The target is an alpha/beta fold hydrolase from Enterobacteriaceae.

Target sequence: MNTIYERGASPFIPGFELRDVVLENGIMLRVAIGGSGAPLVMLHGHPQNHVTWRKVAPELAKYYTVILPDLRGYGDSSKPASDETHRPYSKRVMANDIVMLMNALQIQTFSFIGDG

Starting binder sequence: MIIMVSDPKRIFMYDEKEGKFFILEKDENGRVVSMREVSKEEAVKEALPKLKEMFKIAKRVKEILSR

In silico complex, binder last:
Amino acid sequence: MNTIYERGASPFIPGFELRDVVLENGIMLRVAIGGSGAPLVMLHGHPQNHVTWRKVAPELAKYYTVILPDLRGYGDSSKPASDETHRPYSKRVMANDIVMLMNALQIQTFSFIGDG
Amino acid sequence: MIIMVSDPKRIFMYDEKEGKFFILEKDENGRVVSMREVSKEEAVKEALPKLKEMFKIAKRVKEILSR
């Protein structure tokens, strides 16, 4: 069971809405969502947050449903005490986190770009 | 840059920094249960149209960020 909280318009990215998405593992991720079309997830790198995409996201939103999460431990997402030790070495774990987020958003087919 | 395309059963991944391709399998709950490196030839055979689309998007992203 997944819970999504609507948080209103993004103050940083024109045309985007903020949501807080509680994943199956209890982690809450802040996401900004905008546009329409095929789903495209863009993931920020260390030590940023989703606002790093502010120059790109509005342009891509003309053609895609653009989804910009804050990674766990960053921005407004959950910051659990038990962190993963080597995020760059855990491509499998990163992929699984993104799949859980997209399942919570009821999106089964999507594309992803990570700045990593 | 990492590029992925996901469908209900699999994820196709390209790691640009390492120049490597991967296929990840999902279980019945949509969770990733395996990851294997594949050759460029296999990745192209399995996913070329999707990968071409993603390379175009990645190029556009880089272009915008360079402005």

All structures and binding effects here are computed estimates that only experiments could confirm.

The first mutant pairs Asp7 to Val with Val44 to Phe. Predicted binding to the target is higher, and both edits enter the running best. Position 7, on the binder's first strand, only grazes the target's Gln108 and Thr109 before and after, while position 44, in the helix, makes no consistent contact either way. The contacts don't explain the gain, and neither edit can be credited alone.

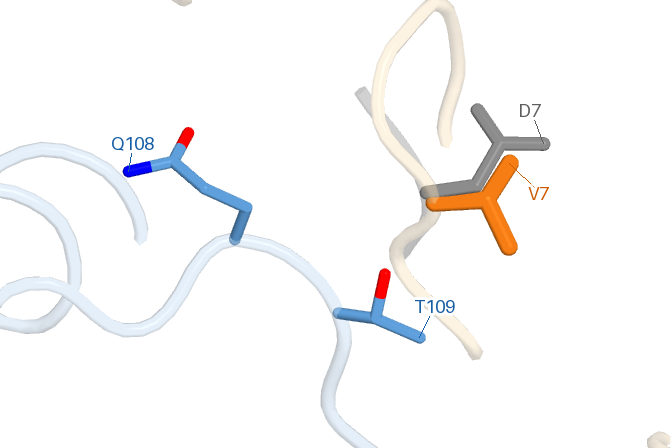
Asp7 to Val beside the target's Gln108 and Thr109, with the old side chain in gray, the new one in orange and target residues in blue. Here and below, any dashes link polar atoms that lie close in one sampled model; the text follows the consensus of the predictions, so the two can differ.

Arg31 to Tyr comes out as affinity-reducing in the prediction, so Arg stays. This loop residue forms a salt bridge with the target's Glu24. Tyr hydrogen bonds to the same glutamate and leans against the target's Met100, but it is uncharged, which suggests that the charge pairing is worth more than the added packing.

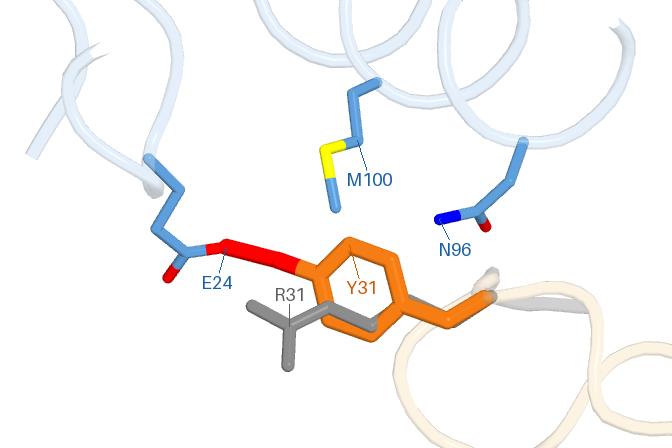
Arg31 to Tyr, with the target's Glu24, Asn96 and Met100.

With Ile2 to Leu, the running best's predicted affinity is retained, and the edit is not adopted. In the first strand, Ile2 rests against the target's Lys91, Met94 and Phe112. Leu keeps Lys91 and trades the others for the target's Gly114, while the backbone hydrogen bond to that glycine survives. Nearby gains and losses in packing seem to cancel out.

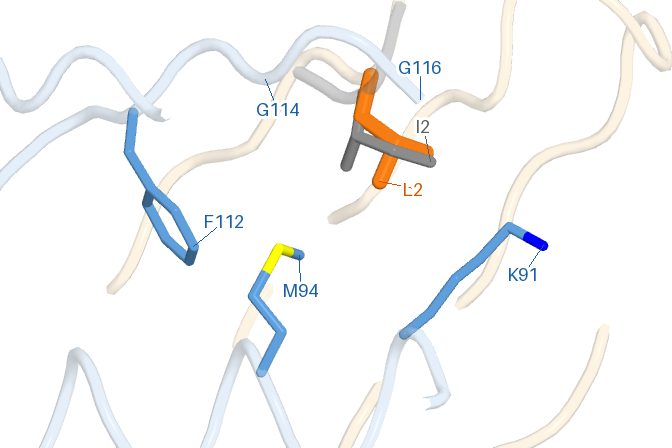
Ile2 to Leu, with the target's Lys91, Met94, Phe112, Gly114 and Gly116.

Given Met35 to Ile, modelled binding stays level, and Met remains. From the binder's fourth strand, Met35 lies against the target's Lys91 and Arg92, whose long side chains offer greasy surface beneath their charged tips. Ile holds on to Lys91 alone, apparently at little cost.

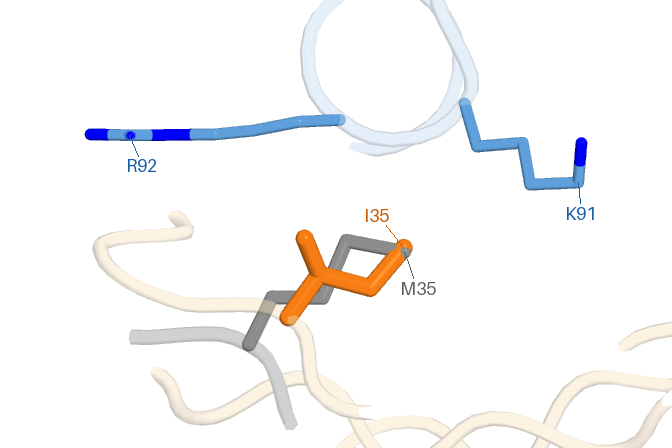
Met35 to Ile, with the target's Lys91 and Arg92.

For Met54 to Ala, predicted binding is higher, and the edit joins the running best. Met54 reaches from the helix to the target's Ser111 and Ile113, which Ala hardly meets. With the bulk gone, the binder's Ile3 gains contact with the target's Ile113 and its Ile57 with the target's Leu40, though its Ile2 loses the target's Met94. The smaller residue may let its neighbors settle closer.

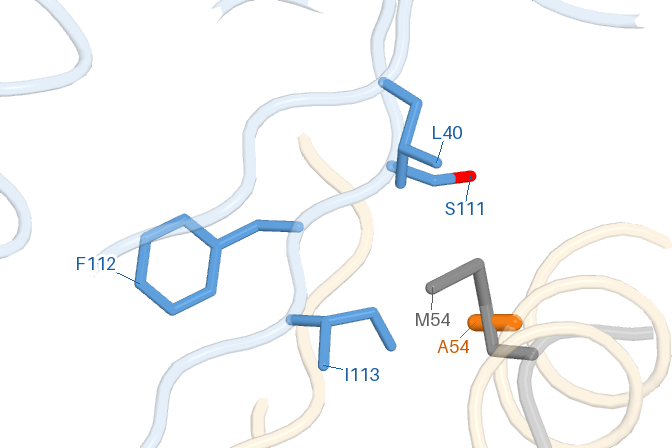
Met54 to Ala, with the target's Leu40, Ser111, Phe112 and Ile113.

Met35 to Val is predicted to reduce affinity and is set aside. Where Met touches both Lys91 and Arg92 on the target, the shorter Val reaches only Arg92. Since Ile kept Lys91 and held level, the lysine looks like the more valuable partner for this position.

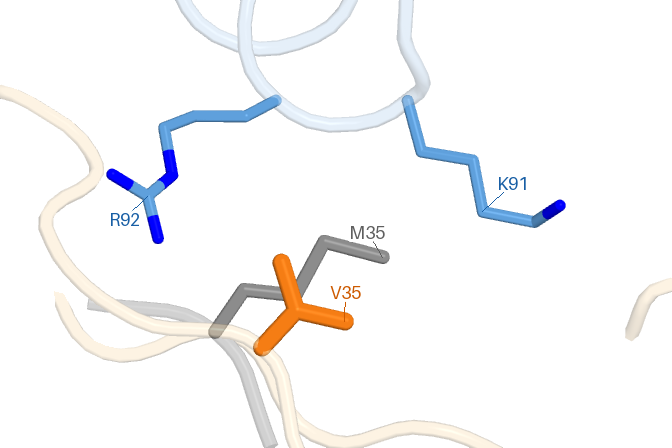
Met35 to Val, with the target's Lys91 and Arg92.

Leu24 to Phe leaves computed affinity below the running best, so Leu stays. On the third strand, Leu24 just brushes the target's Ala95. The ring presses against the target's Lys91, Arg92 and Ala95, but the binder's Met35 loses its hold on Lys91. The new contacts may simply crowd out a better one.

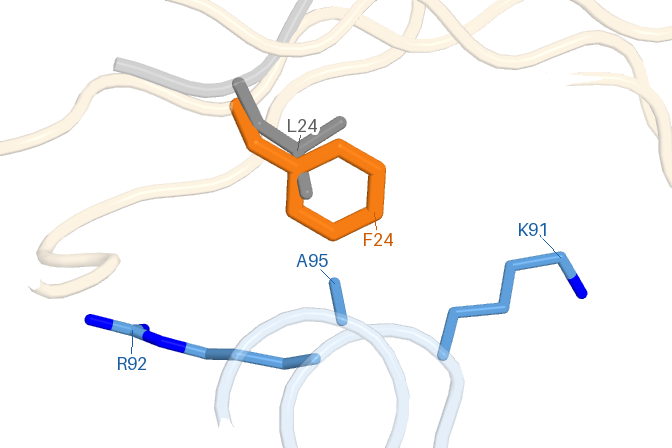
Leu24 to Phe, with the target's Lys91, Arg92 and Ala95.

Given Ile2 to Val together with Ile3 to Val, predicted binding drops, and neither is kept. Position 2 retains its backbone hydrogen bond to the target's Gly114 but no longer packs against Phe112. Position 3 lets go of the target's Ile113 and only skims Phe112. Shortening both side chains probably leaves the strand less snug, though their shares of the loss can't be separated.

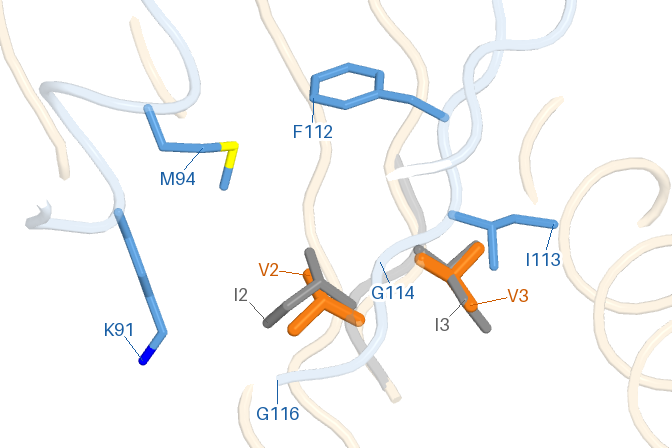
Ile2 to Val and Ile3 to Val, with the target's Lys91, Met94, Phe112, Ile113, Gly114 and Gly116.

For Arg31 to Asn combined with Ala58 to Leu, predicted binding is far lower, and both are discarded. Asn gives up the salt bridge to the target's Glu24 and makes only glancing contact with its Asn96 and Met100. In the helix, Leu58 sits firmly against the target's Ile113, which Ala scarcely reached, but the binder's Met1 and Ile3 both lose that residue. The missing charge, crowding around Ile113, or both could be responsible.

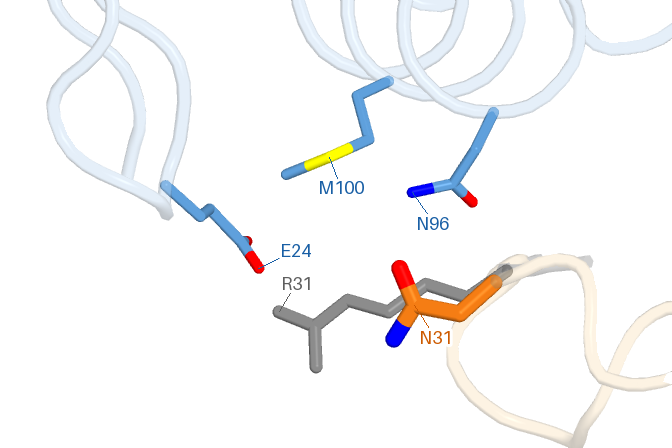
Arg31 to Asn, with the target's Glu24, Asn96 and Met100.

Ile11 to Val registers as affinity-enhancing in the model and is carried forward. This second-strand position is marginal to the interface: Ile grazes the target's Ala95 and Val99, and Val grazes only Val99. The gains appear elsewhere. The binder's Gly30 backbone hydrogen bonds to the target's Asn103, Val32 meets the target's Val99, and Ile2 meets the target's Lys91. Trimming the side chain plausibly lets the binder sit closer to this target helix.

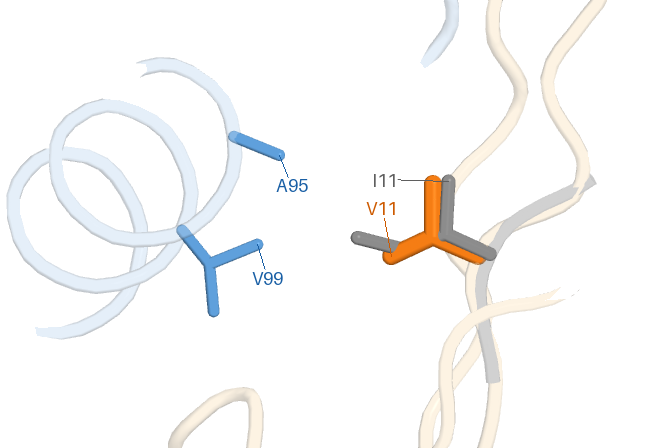
Ile11 to Val, with the target's Ala95 and Val99.

With Met4 to Lys, predicted affinity falls far below the running best, and Met stays. Met4 nestles among the target's Met94, Ala95 and Phe112 while its backbone hydrogen bonds to Phe112. The Lys mutant cannot be placed on the target with any certainty, so there are no new contacts to read. Burying a charge in so nonpolar a patch is the likely problem.

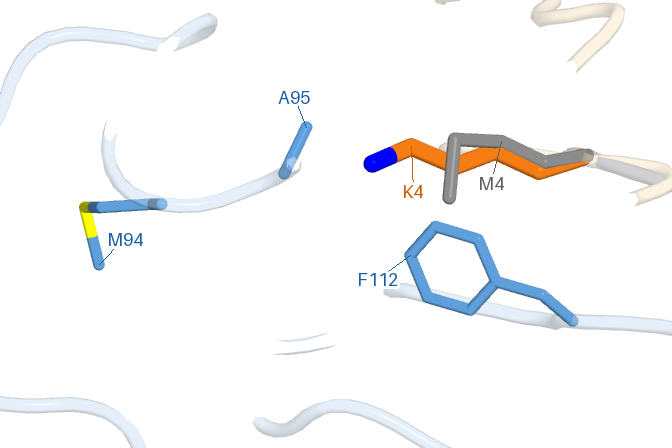
Met4 to Lys, with the target's Met94, Ala95 and Phe112.

Modelled binding drops sharply given Pro8 to Asn and Ile57 to Gln, and neither goes forward. The loop residue Pro8 only skirts the target's Gln108 and Thr109, and Asn finds no lasting partner. Ile57, in the helix, lies against the target's Leu40, Tyr64 and Ile113. Gln keeps Tyr64 and hydrogen bonds to the target's Ser111, but loses both aliphatic partners. The binder's Ile2 also loses its backbone bond to the target's Gly114. A polar group in this greasy cluster is a plausible cause, although removing the proline may contribute.

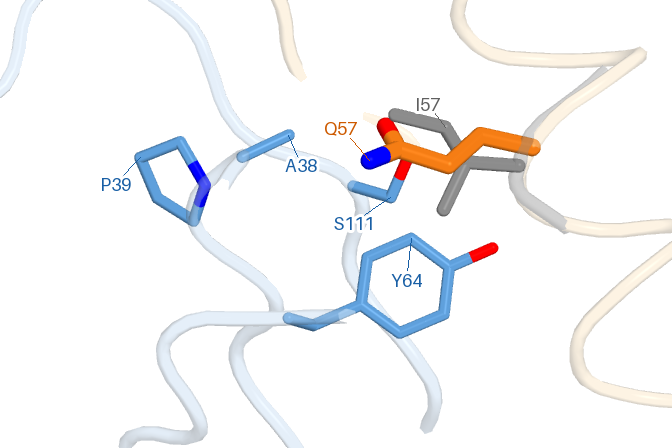
Ile57 to Gln, with the old binder laid onto the new pose and the target's Ala38, Pro39, Tyr64 and Ser111 drawn.

For Ser6 to Arg, predicted binding is much lower, so Ser remains. On the first strand, Ser6 tucks against the target's Phe110 and hydrogen bonds to it backbone to backbone. Arg preserves this and adds hydrogen bonds to the target's Asn103 and the backbone of Ile107 and Gln108. However, the binder loses the Gly30 bond to Asn103, the Arg31 salt bridge to Glu24 and the Ile3 contact with Ile113. The long side chain seems to win its bonds by unseating others.

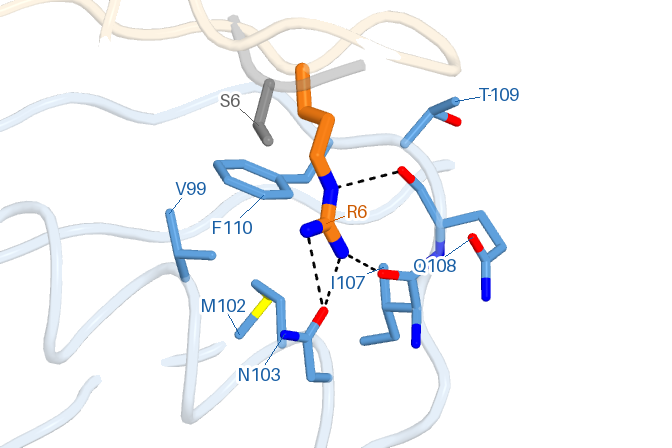
Ser6 to Arg, with the target's Val99, Met102, Asn103, Ile107, Gln108, Thr109 and Phe110.

Glu53 to Gln is affinity-neutral in the prediction, and the running best keeps Glu. Either residue hydrogen bonds from the helix to the target's Tyr64, so this contact appears to need a polar partner without needing a charge.

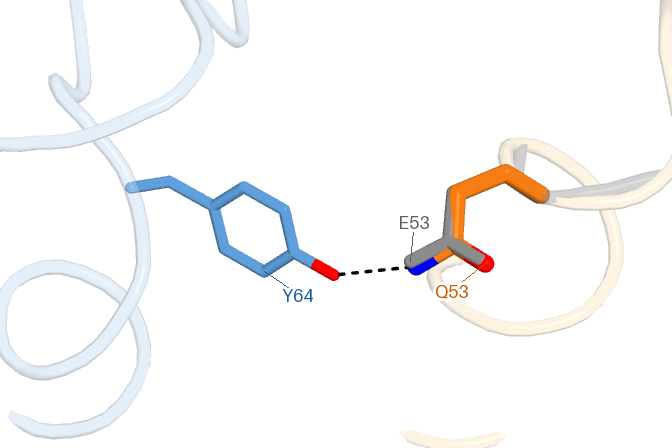
Glu53 to Gln, with the target's Tyr64.

Met4 to Leu has diminished predicted affinity versus the running best and is not adopted. Leu keeps the backbone bond and the packing with the target's Phe112, but loses Met94 and Ala95 on the target. Taken with the Lys mutant, this suggests that the site needs both a nonpolar side chain and methionine's flexible reach.

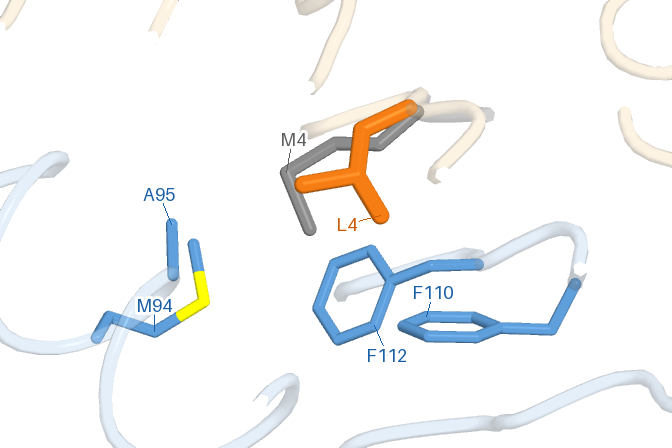
Met4 to Leu, with the target's Met94, Ala95, Phe110 and Phe112.

Given Asn29 to Glu and Val61 to Phe, predicted binding falls steeply, and both are left behind. Loop position 29 stays at the fringe of the target's Asn103. In the helix, Val61 fits against the target's Met42 and Val56, and Phe extends that to Trp53 and Ile113. Meanwhile the binder's Ile3 loses Ile113, and its Arg67 loses a salt bridge to the target's Glu59. The ring may be too large for the space, but the added charge at 29 cannot be ruled out.

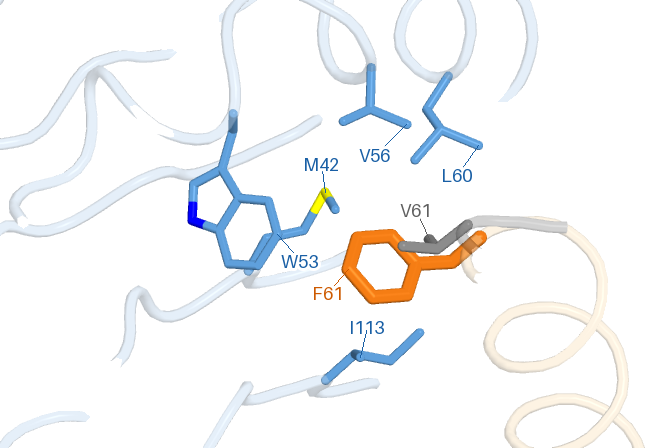
Val61 to Phe, with the target's Met42, Trp53, Val56, Leu60 and Ile113.

The best design overall carries Asp7 to Val, Val44 to Phe, Met54 to Ala and Ile11 to Val. It is predicted to bind far better than the start, with a confidently modelled interface.

Final binder sequence: MIIMVSVPKRVFMYDEKEGKFFILEKDENGRVVSMREVSKEEAFKEALPKLKEAFKIAKRVKEILSR

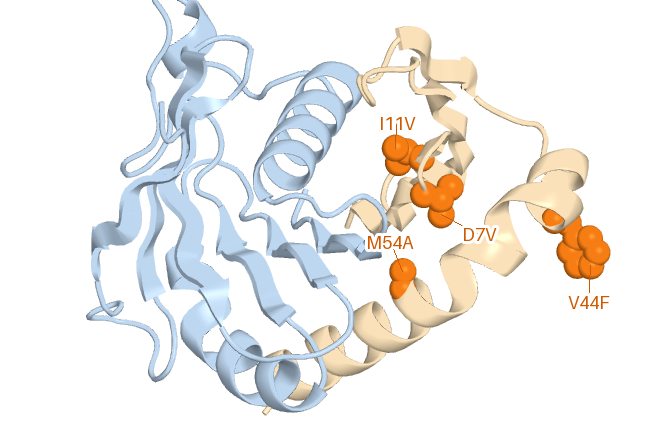
The whole final complex, with the target in pale blue, the binder in pale orange and the side chains that differ from the start as orange spheres.

The predictions favor a binder whose first strand pairs, through the backbone of positions 2, 4 and 6, with the target's Gly114, Phe112 and Phe110. That strand does best with Ile or Leu at 2, Met at 4 and a small residue at 6, and its Ile3 covers the target's Ile113. The binder's helix supplies aliphatic Ile57 and Val61 for the target's patch around Leu40, Met42 and Val56, plus Glu or Gln at 53 for the target's Tyr64. Met or Ile at 35 suits the target's Lys91, which also pairs with the binder's Asp15 and Glu18. Arg31 answers the target's Glu24, as Arg60 and Arg67 do its Glu59.

Smaller side chains are favored at binder positions 11 and 54, apparently because they let the surfaces close up. The predictions argue against a charge at 4, the loss of charge at 31 and extra bulk at 6 or 24. Less certainly, since these edits came in pairs, they also disfavor a polar residue at 57 and larger ones at 58 or 61. On this target, a new contact seems a poor bargain when it displaces those already in place.